Biochemist: Which surface of the target does this antibody Fv cover?

Structural biologist: Mainly one helix, along with a nearby loop, a strand and the C-terminal tail, on a putative Se/S carrier protein-like domain-containing protein from Bacillota. None of these binders has been made or tested, so structures and outcomes alike are predictions.

Biochemist: Here are the sequences, numbered sequentially along each chain.

Target: MLHYLLMCRSLTYAQRASRALERIGITAIITKAPKSATGQGCSYCVKVSEKNLTRSIATLNTAGLGPTRIFLVLDDGSVQEVS

Starting Fv: VH: QVQLQQSGPGLVKPSGTLSLTCAVSGASIGSDYYSSWVRQSPGRGLEWIGGIFSDGQTYYSPSLKSRVTMSVDQPKNQFSLHLTSVTAADTAVYYCARFNFVSAYWGQGTLVTVSS VL: DIQLTQSPSSLSVSVGDRVTITCRASQAINKFLAWYQQKPGKAPKLLLYAASNLQSGVPSRFSGSGSGTDFTLTISSLQPEDFATYYCQHGYGIYFFGGGTKVEIK

Predicted starting complex, target first:
Amino acid sequence: MLHYLLMCRSLTYAQRASRALERIGITAIITKAPKSATGQGCSYCVKVSEKNLTRSIATLNTAGLGPTRIFLVLDDGSVQEVS
Amino acid sequence: QVQLQQSGPGLVKPSGTLSLTCAVSGASIGSDYYSSWVRQSPGRGLEWIGGIFSDGQTYYSPSLKSRVTMSVDQPKNQFSLHLTSVTAADTAVYYCARFNFVSAYWGQGTLVTVSS
Amino acid sequence: DIQLTQSPSSLSVSVGDRVTITCRASQAINKFLAWYQQKPGKAPKLLLYAASNLQSGVPSRFSGSGSGTDFTLTISSLQPEDFATYYCQHGYGIYFFGGGTKVEIK
Repeated sequence: MLHYLLMCRSLTYAQRASRALERIGITAIITKAPKSATGQGCSYCVKVSEKNLTRSIATLNTAGLGPTRIFLVLDDGSVQEVS
Repeated sequence: QVQLQQSGPGLVKPSGTLSLTCAVSGASIGSDYYSSWVRQSPGRGLEWIGGIFSDGQTYYSPSLKSRVTMSVDQPKNQFSLHLTSVTAADTAVYYCARFNFVSAYWGQGTLVTVSS
Repeated sequence: DIQLTQSPSSLSVSVGDRVTITCRASQAINKFLAWYQQKPGKAPKLLLYAASNLQSGVPSRFSGSGSGTDFTLTISSLQPEDFATYYCQHGYGIYFFGGGTKVEIK
């Protein structure tokens, strides 16, 4: 199942982003950033389903919580940056 | 193949309501796309009017917000634009468009003239 | 509100020229910027998304760069079919377009 990871500046930003998306009915799971993407081991992402990417970006950008990087996770688990 | 087909009248009287509909084929209106209307006055640039998600969440251009309404008809796989109290300044080519992060699809455009 | 300022508003160029068009956002928008090409009588066509990612089917002579507030579209060697108006666009929950850049062939 395809999904996206929305990279956040910190765990605090990821928590705020997750709450903002949940308020509008979007499931937004906090997870660690992919190793291939991080220069540090503490980066966090919000996971959203494929169908919710566009709405999630619009919602977060409007709230000042827009992601720094965006990754597509394919069915085989491989990760590609799309930002 | 995703295709957007516009319909609606090309002539509207001043103070009347401009109404356009965009029919989507090759994809569900409920997919992850921002269904939007954009217009272009003769010899001018593109102007975003507003957008709507399939759950009814809308965003409108601040300059048009008081006069614009958009809606989605999921059973018909269509979305619509209504712009009230039109004047000659609203004469433009109107496009429906659907955007996501990585792609854009556009309708054919409808010239709408506001004239008596 | 985020405003996008394109420059130049127009330019006259020859086939084979390198063309550079700029778009400046009034506030930082990360890489949430797209570029469109519009030919007379047609709807706009998406060229690049997220500042630098080339859309499928778009020739490799088109490229984009930038992050934050300053963005550039480059055509490395202009072709006759590249006569068009180019627009930048950002998505920040409310979508705005730049004023456009008309590229005319000498």

What happens with heavy-chain D32F/D55Y plus light-chain Y95F?

Structural biologist: Heavy-chain D32 lies against target K51 and N52 and hydrogen-bonds with L53 and T54. Heavy-chain D55 forms a salt bridge with target R55, while light-chain Y95 has no consistent contact. The mutant ranks far worse than the start, which remains the baseline. It has no reliable binding pose, and the three effects cannot be separated.

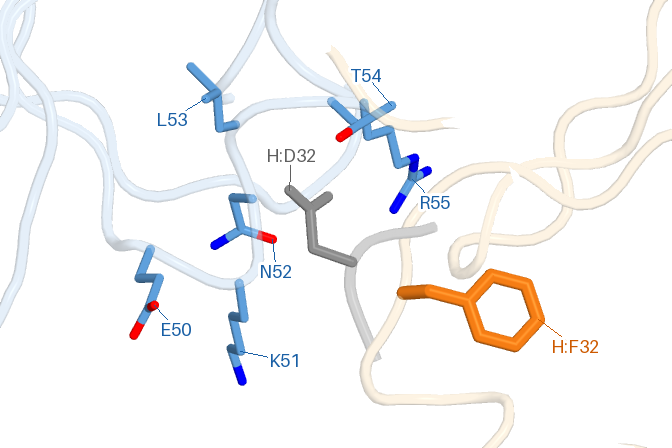
Heavy-chain D32F overlaid on the baseline pose near target E50 to R55, with the old side chain gray, the new one orange and target residues blue. Each close-up shows one of several predicted models, with close polar atoms joined by dashes; the text goes by what most predictions agree on, which may be fewer bonds.

Biochemist: What about heavy-chain Y34S/F53E?

Structural biologist: Heavy-chain Y34 grazes target T54, and heavy-chain F53 covers target T54, R55 and A58. Computed binding goes down sharply. The antibody cannot be placed with confidence, possibly because aromatic packing against the helix is lost.

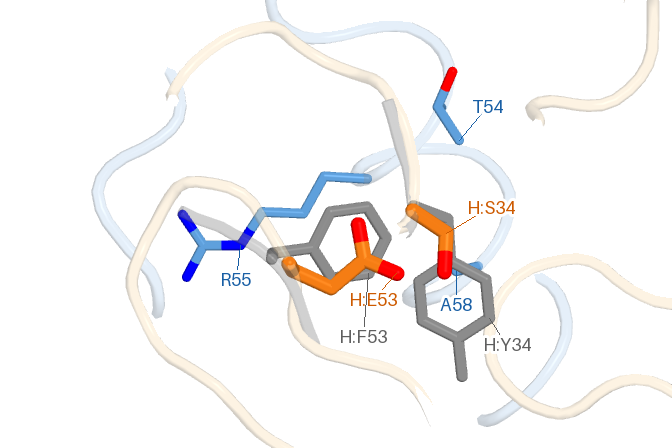
Heavy-chain Y34S/F53E overlaid on the baseline pose, with target T54, R55 and A58.

Biochemist: And heavy-chain D32T with light-chain Y92G/G93E?

Structural biologist: Besides the hydrogen-bonding aspartate, this replaces light-chain Y92, which brushes target N61, and light-chain G93, which brushes target A58 and T62. The combination is predicted to diminish binding, and there is no dependable pose to explain why.

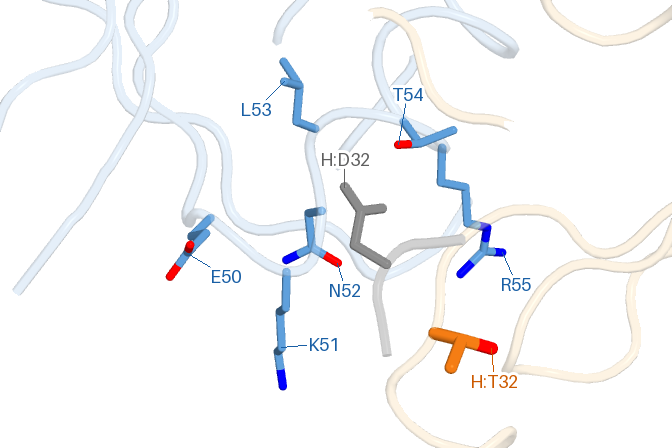
Heavy-chain D32T superimposed on the baseline pose beside target E50 to R55.

Biochemist: What does heavy-chain D55T do alone?

Structural biologist: It removes the CDR-H2 aspartate that pairs with target R55. Computed binding goes up greatly, and this mutant becomes the baseline. The threonine still rests against target R55, and heavy-chain Q57 gains hydrogen bonds to target R55 and T59. A neutral residue may free the arginine to engage that glutamine. Exposed salt bridges often contribute little, since water already solvates both charges well.

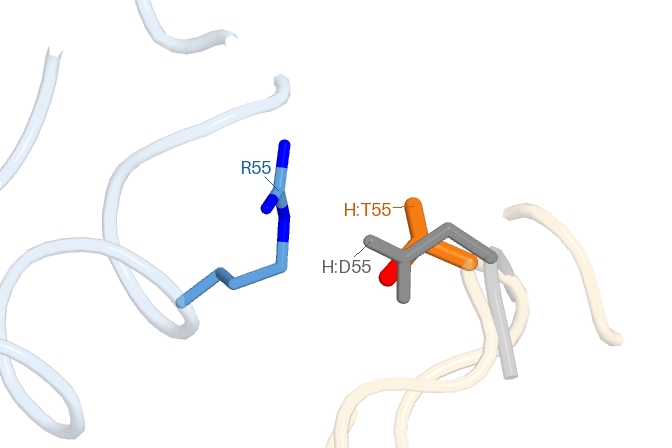
Heavy-chain D55T beside target R55.

Biochemist: On that background, how does heavy-chain Y59K fare?

Structural biologist: This CDR-H2 tyrosine leans on target T62. With lysine the design ranks far worse and its placement is uncertain. A flexible, charged chain probably substitutes poorly for the ring's broad surface.

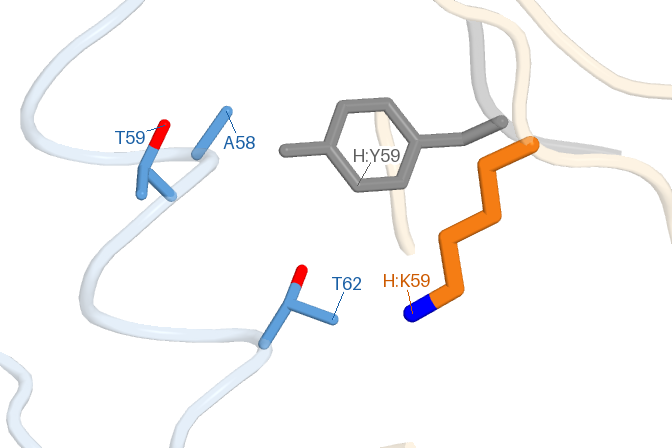
Heavy-chain Y59K overlaid on the baseline pose, with target A58, T59 and T62.

Biochemist: Suppose we combine heavy-chain D32Y/F101H with light-chain Y92H?

Structural biologist: In this baseline, heavy-chain D32 engages target K51, L53 and T54. Heavy-chain F101 in CDR-H3 meets target I57, I70, V82 and S83, and light-chain Y92 touches target I57. The mutant is predicted to diminish binding severely. No trustworthy pose emerges. Polar histidines may suit that greasy patch poorly, but losing the aspartate could matter as much.

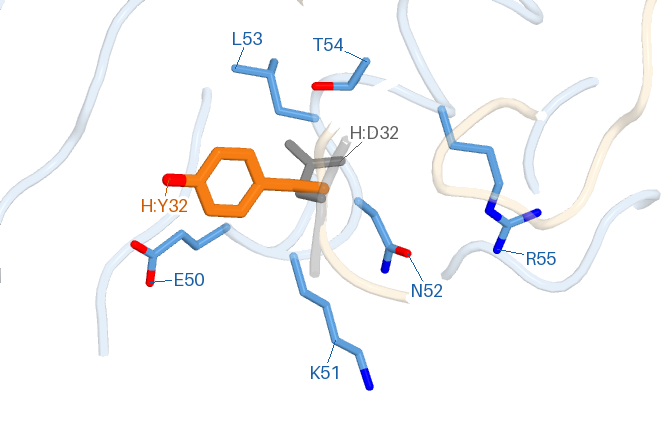
Heavy-chain D32Y laid onto the baseline pose near target E50 to R55.

Biochemist: How about heavy-chain F101I with light-chain F32Q/Y92L?

Structural biologist: That replaces the same two rings around target I57, plus light-chain F32, which lies on target P67 and I70. The mutant ranks better, and all three mutations join the baseline. Heavy-chain I101 contacts target L53, I57, I70 and V82, while light-chain L92 fits against target T54, I57 and A58. Light-chain Q32 and the backbone of light-chain L92 both hydrogen-bond to target N61. Branched aliphatic groups may fit this helix more closely than rings, though no single mutation can take the credit.

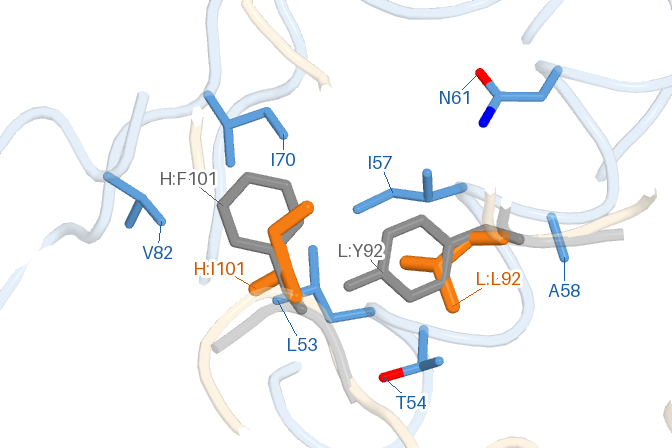
Heavy-chain F101I and light-chain Y92L among target L53, T54, I57, A58, N61, I70 and V82.

Biochemist: What comes of heavy-chain F53Y with light-chain A50I?

Structural biologist: The phenylalanine still spans target T54, R55 and A58, and the alanine sits against target S83. Computed binding drops steeply, with no well-defined pose. Both replacements are larger, so crowding at either site is plausible.

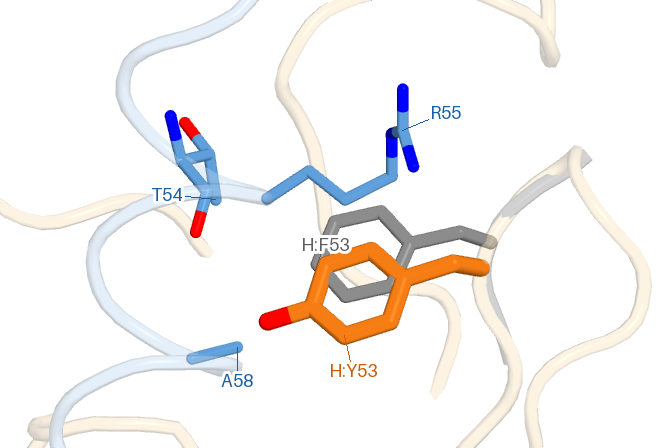
Heavy-chain F53Y overlaid on the baseline pose at target T54, R55 and A58.

Biochemist: And heavy-chain F53D by itself?

Structural biologist: Here only that ring on the helix changes. The mutant ranks far worse and cannot be positioned reliably. Although target R55 offers a positive charge nearby, the site seems to need nonpolar surface, which a short carboxylate cannot supply.

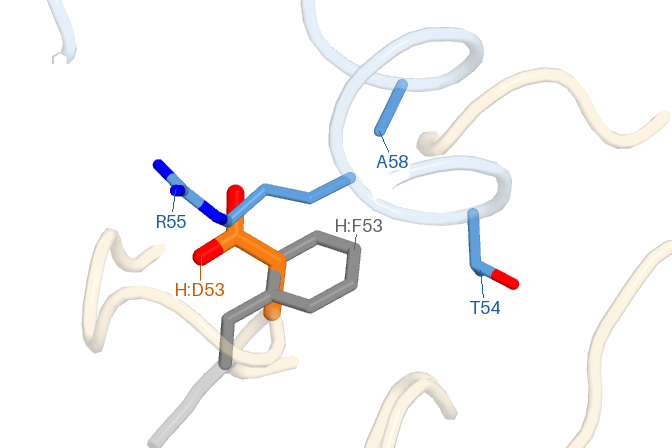
Heavy-chain F53D superimposed on the baseline pose at target T54, R55 and A58.

Biochemist: What is the effect of light-chain Q32Y?

Structural biologist: The CDR-L1 glutamine hydrogen-bonds to target N61. Tyrosine is predicted to diminish binding. It lies along target N61, G66 and P67 and bonds to the P67 backbone, and CDR-L3 gains some packing. However, the glutamine's bond disappears, as do contacts with target I57, T68 and S83 made by other residues. The ring may shift the wider fit unfavorably.

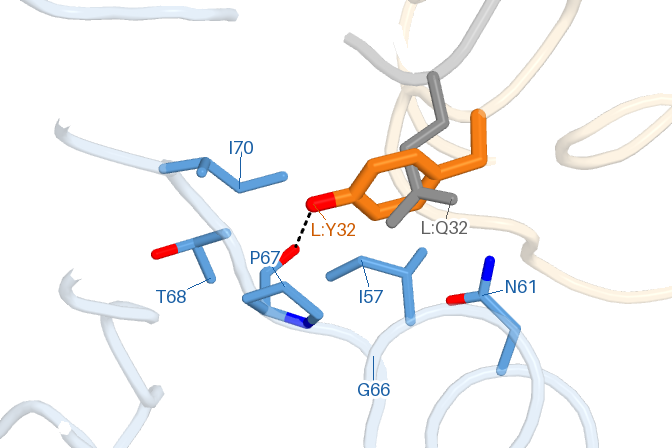
Light-chain Q32Y with target I57, N61, G66, P67, T68 and I70.

Biochemist: What about heavy-chain V102F?

Structural biologist: This CDR-H3 valine only just reaches target V82. Computed binding is essentially unchanged, so the baseline keeps valine. The phenylalanine contacts target Y4, L53 and V82, and the light-chain G91 backbone bonds to target N61, but heavy-chain I101 loses target I70 and V82. The gains and losses may cancel.

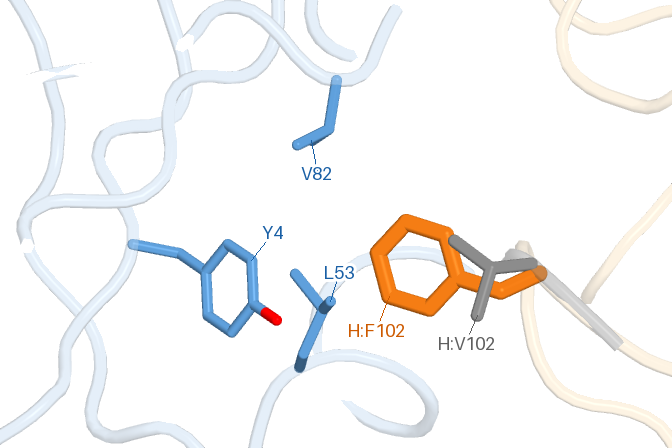
Heavy-chain V102F beside target Y4, L53 and V82.

Biochemist: And heavy-chain N100H, in the same loop?

Structural biologist: The asparagine rests on target T54. The mutant ranks about level with the baseline and is not kept. Histidine merely skims target Y4, L53 and T54, and heavy-chain I101 loses target I70, apparently at little cost.

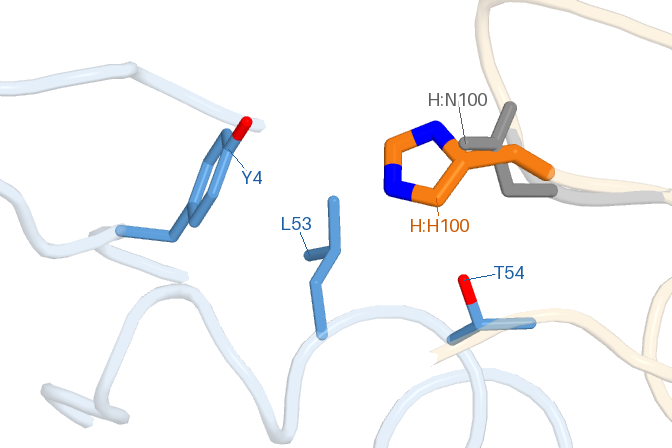
Heavy-chain N100H near target Y4, L53 and T54.

Biochemist: How does heavy-chain Q57M/F99I compare?

Structural biologist: Heavy-chain Q57 touches target R55 and hydrogen-bonds to T59, whereas heavy-chain F99 hardly reaches target T54. Computed binding goes down a long way. Methionine keeps the arginine contact but lacks the hydrogen bond, and isoleucine remains marginal. Heavy-chain D32 and N100 also lose contacts with the helix. The missing amide may be responsible, or the phenylalanine may have been supporting CDR-H3.

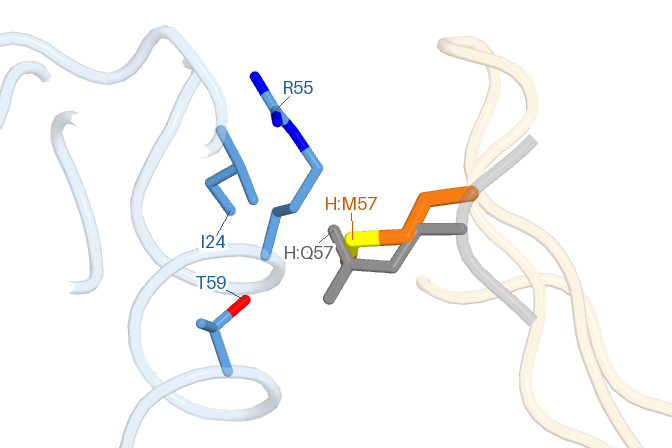
Heavy-chain Q57M with target I24, R55 and T59.

Biochemist: What happens with heavy-chain Y34M/F53V?

Structural biologist: The tyrosine is at the edge of target T54, and the phenylalanine covers target T54, R55 and A58. This pair ranks worse. Methionine makes only glancing contacts, valine retains just target R55, and heavy-chain Q57 loses its packing there and its bond to target T59. Valine is probably too short to replace the ring, though the methionine may contribute.

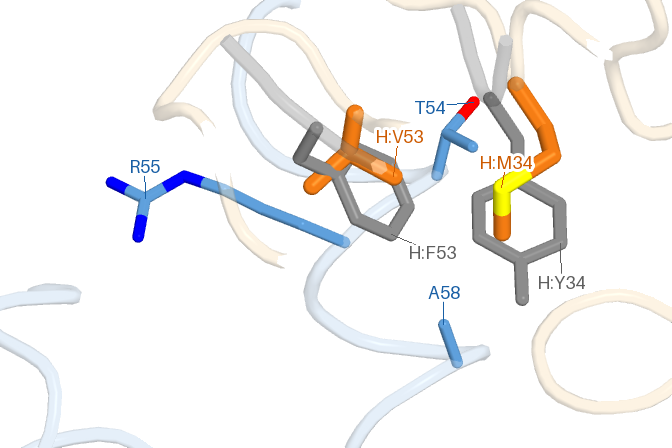
Heavy-chain Y34M/F53V beside target T54, R55 and A58.

Biochemist: And heavy-chain D32Y/I101L with light-chain Y49R?

Structural biologist: Heavy-chain D32 now hydrogen-bonds to the backbone of target L53, T54 and R55, and to the T54 side chain. Heavy-chain I101 touches target L53, I57, I70 and V82, and light-chain Y49, in the framework, grazes target V82. The mutant is predicted to diminish binding greatly. The new tyrosine meets target E50 and K51 without those hydrogen bonds, leucine keeps only target L53 and V82, and arginine finds no stable partner. Both polar and nonpolar losses probably count.

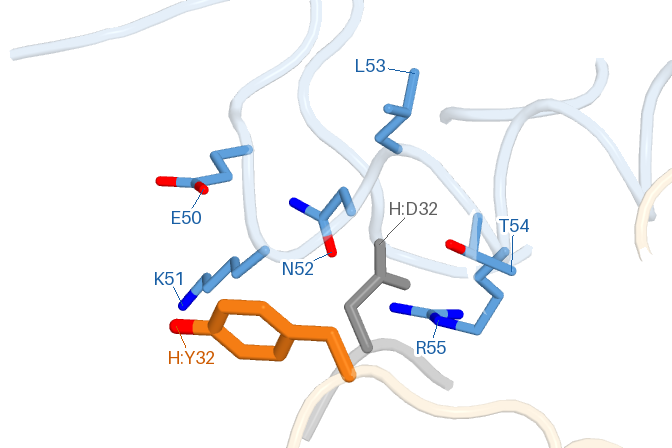
Heavy-chain D32Y near target E50 to R55.

Biochemist: What about heavy-chain D32S with light-chain K31T/N53F?

Structural biologist: The aspartate holds that same network, light-chain K31 brushes target S83, and light-chain N53 bonds to the backbone of target V82. The result ranks far worse. Serine keeps a contact with target K51 and a bond from its own backbone to T54. Threonine makes only faint contacts, and phenylalanine trades the hydrogen bond for packing against target S83. A carboxylate suits the exposed backbone NH groups at the start of a helix, which could explain why every mutant replacing heavy-chain D32 loses ground, although none changes it alone.

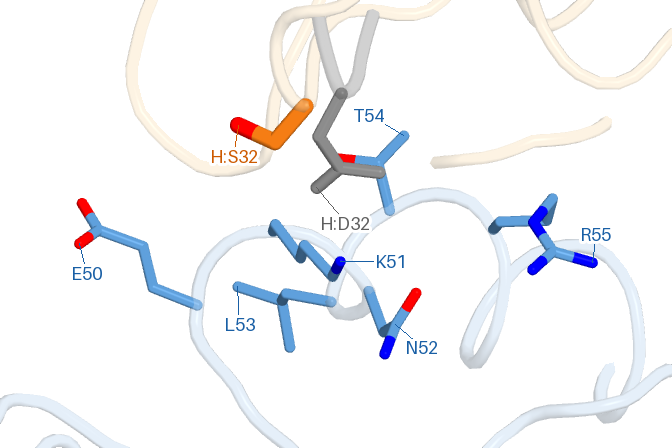
Heavy-chain D32S near target E50 to R55.

Biochemist: How does heavy-chain V102F fare together with light-chain Y95I?

Structural biologist: The valine scarcely touches target V82, and the CDR-L3 tyrosine has no persistent target contact. The pair is predicted to boost binding and becomes the baseline. Phenylalanine again reaches target Y4, L53 and V82, while heavy-chain I101 gives up target I70 and V82, and light-chain L92 loses its bond to target N61. Because heavy-chain V102F alone is neutral, light-chain Y95I appears to matter, by itself or in combination. Yet the isoleucine has no consistent target contact either, so the contacts leave the gain unexplained.

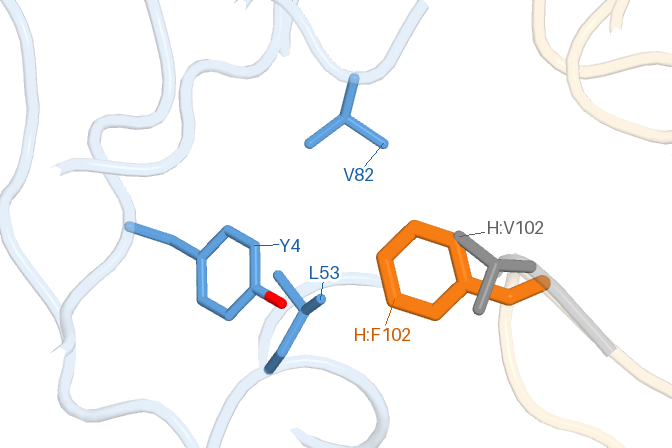
Heavy-chain V102F with target Y4, L53 and V82.

Biochemist: Which design ranks best overall?

Structural biologist: That one, carrying heavy-chain D55T/F101I/V102F and light-chain F32Q/Y92L/Y95I. It ranks far better than the start, and its interface is predicted with confidence.

Its sequence: VH: QVQLQQSGPGLVKPSGTLSLTCAVSGASIGSDYYSSWVRQSPGRGLEWIGGIFSTGQTYYSPSLKSRVTMSVDQPKNQFSLHLTSVTAADTAVYYCARFNIFSAYWGQGTLVTVSS VL: DIQLTQSPSSLSVSVGDRVTITCRASQAINKQLAWYQQKPGKAPKLLLYAASNLQSGVPSRFSGSGSGTDFTLTISSLQPEDFATYYCQHGLGIIFFGGGTKVEIK

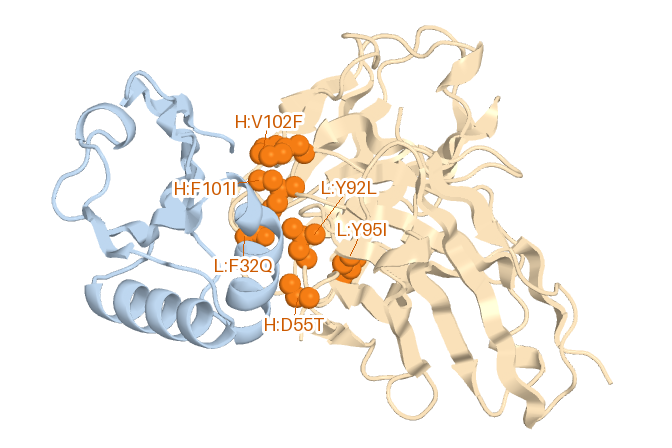
The whole final complex, with the target pale blue, the binder pale orange and side chains that differ from the start as orange spheres.

Biochemist: So what does this target want from a binder?

Structural biologist: Along the helix, the predictions favor aspartate at heavy-chain 32 to accept backbone hydrogen bonds, phenylalanine at heavy-chain 53 across target T54, R55 and A58, and tyrosine at heavy-chain 59 against target T62. Near target R55 and T59, they prefer neutral heavy-chain T55 and hydrogen-bonding heavy-chain Q57 to the original salt bridge.

For the nonpolar patch around target L53 and I57, they favor aliphatic heavy-chain I101 and light-chain L92, as a set with light-chain Q32 bonding to target N61. A ring at heavy-chain 102 extends the cover to target Y4, but shows a computed benefit only alongside light-chain I95.

They argue against an acid at heavy-chain 53, lysine at heavy-chain 59 and tyrosine at light-chain 32. Less certainly, since the evidence comes from combined mutations, they also discourage shrinking or enlarging heavy-chain F53 and giving up the hydrogen bonds of heavy-chain D32 and Q57.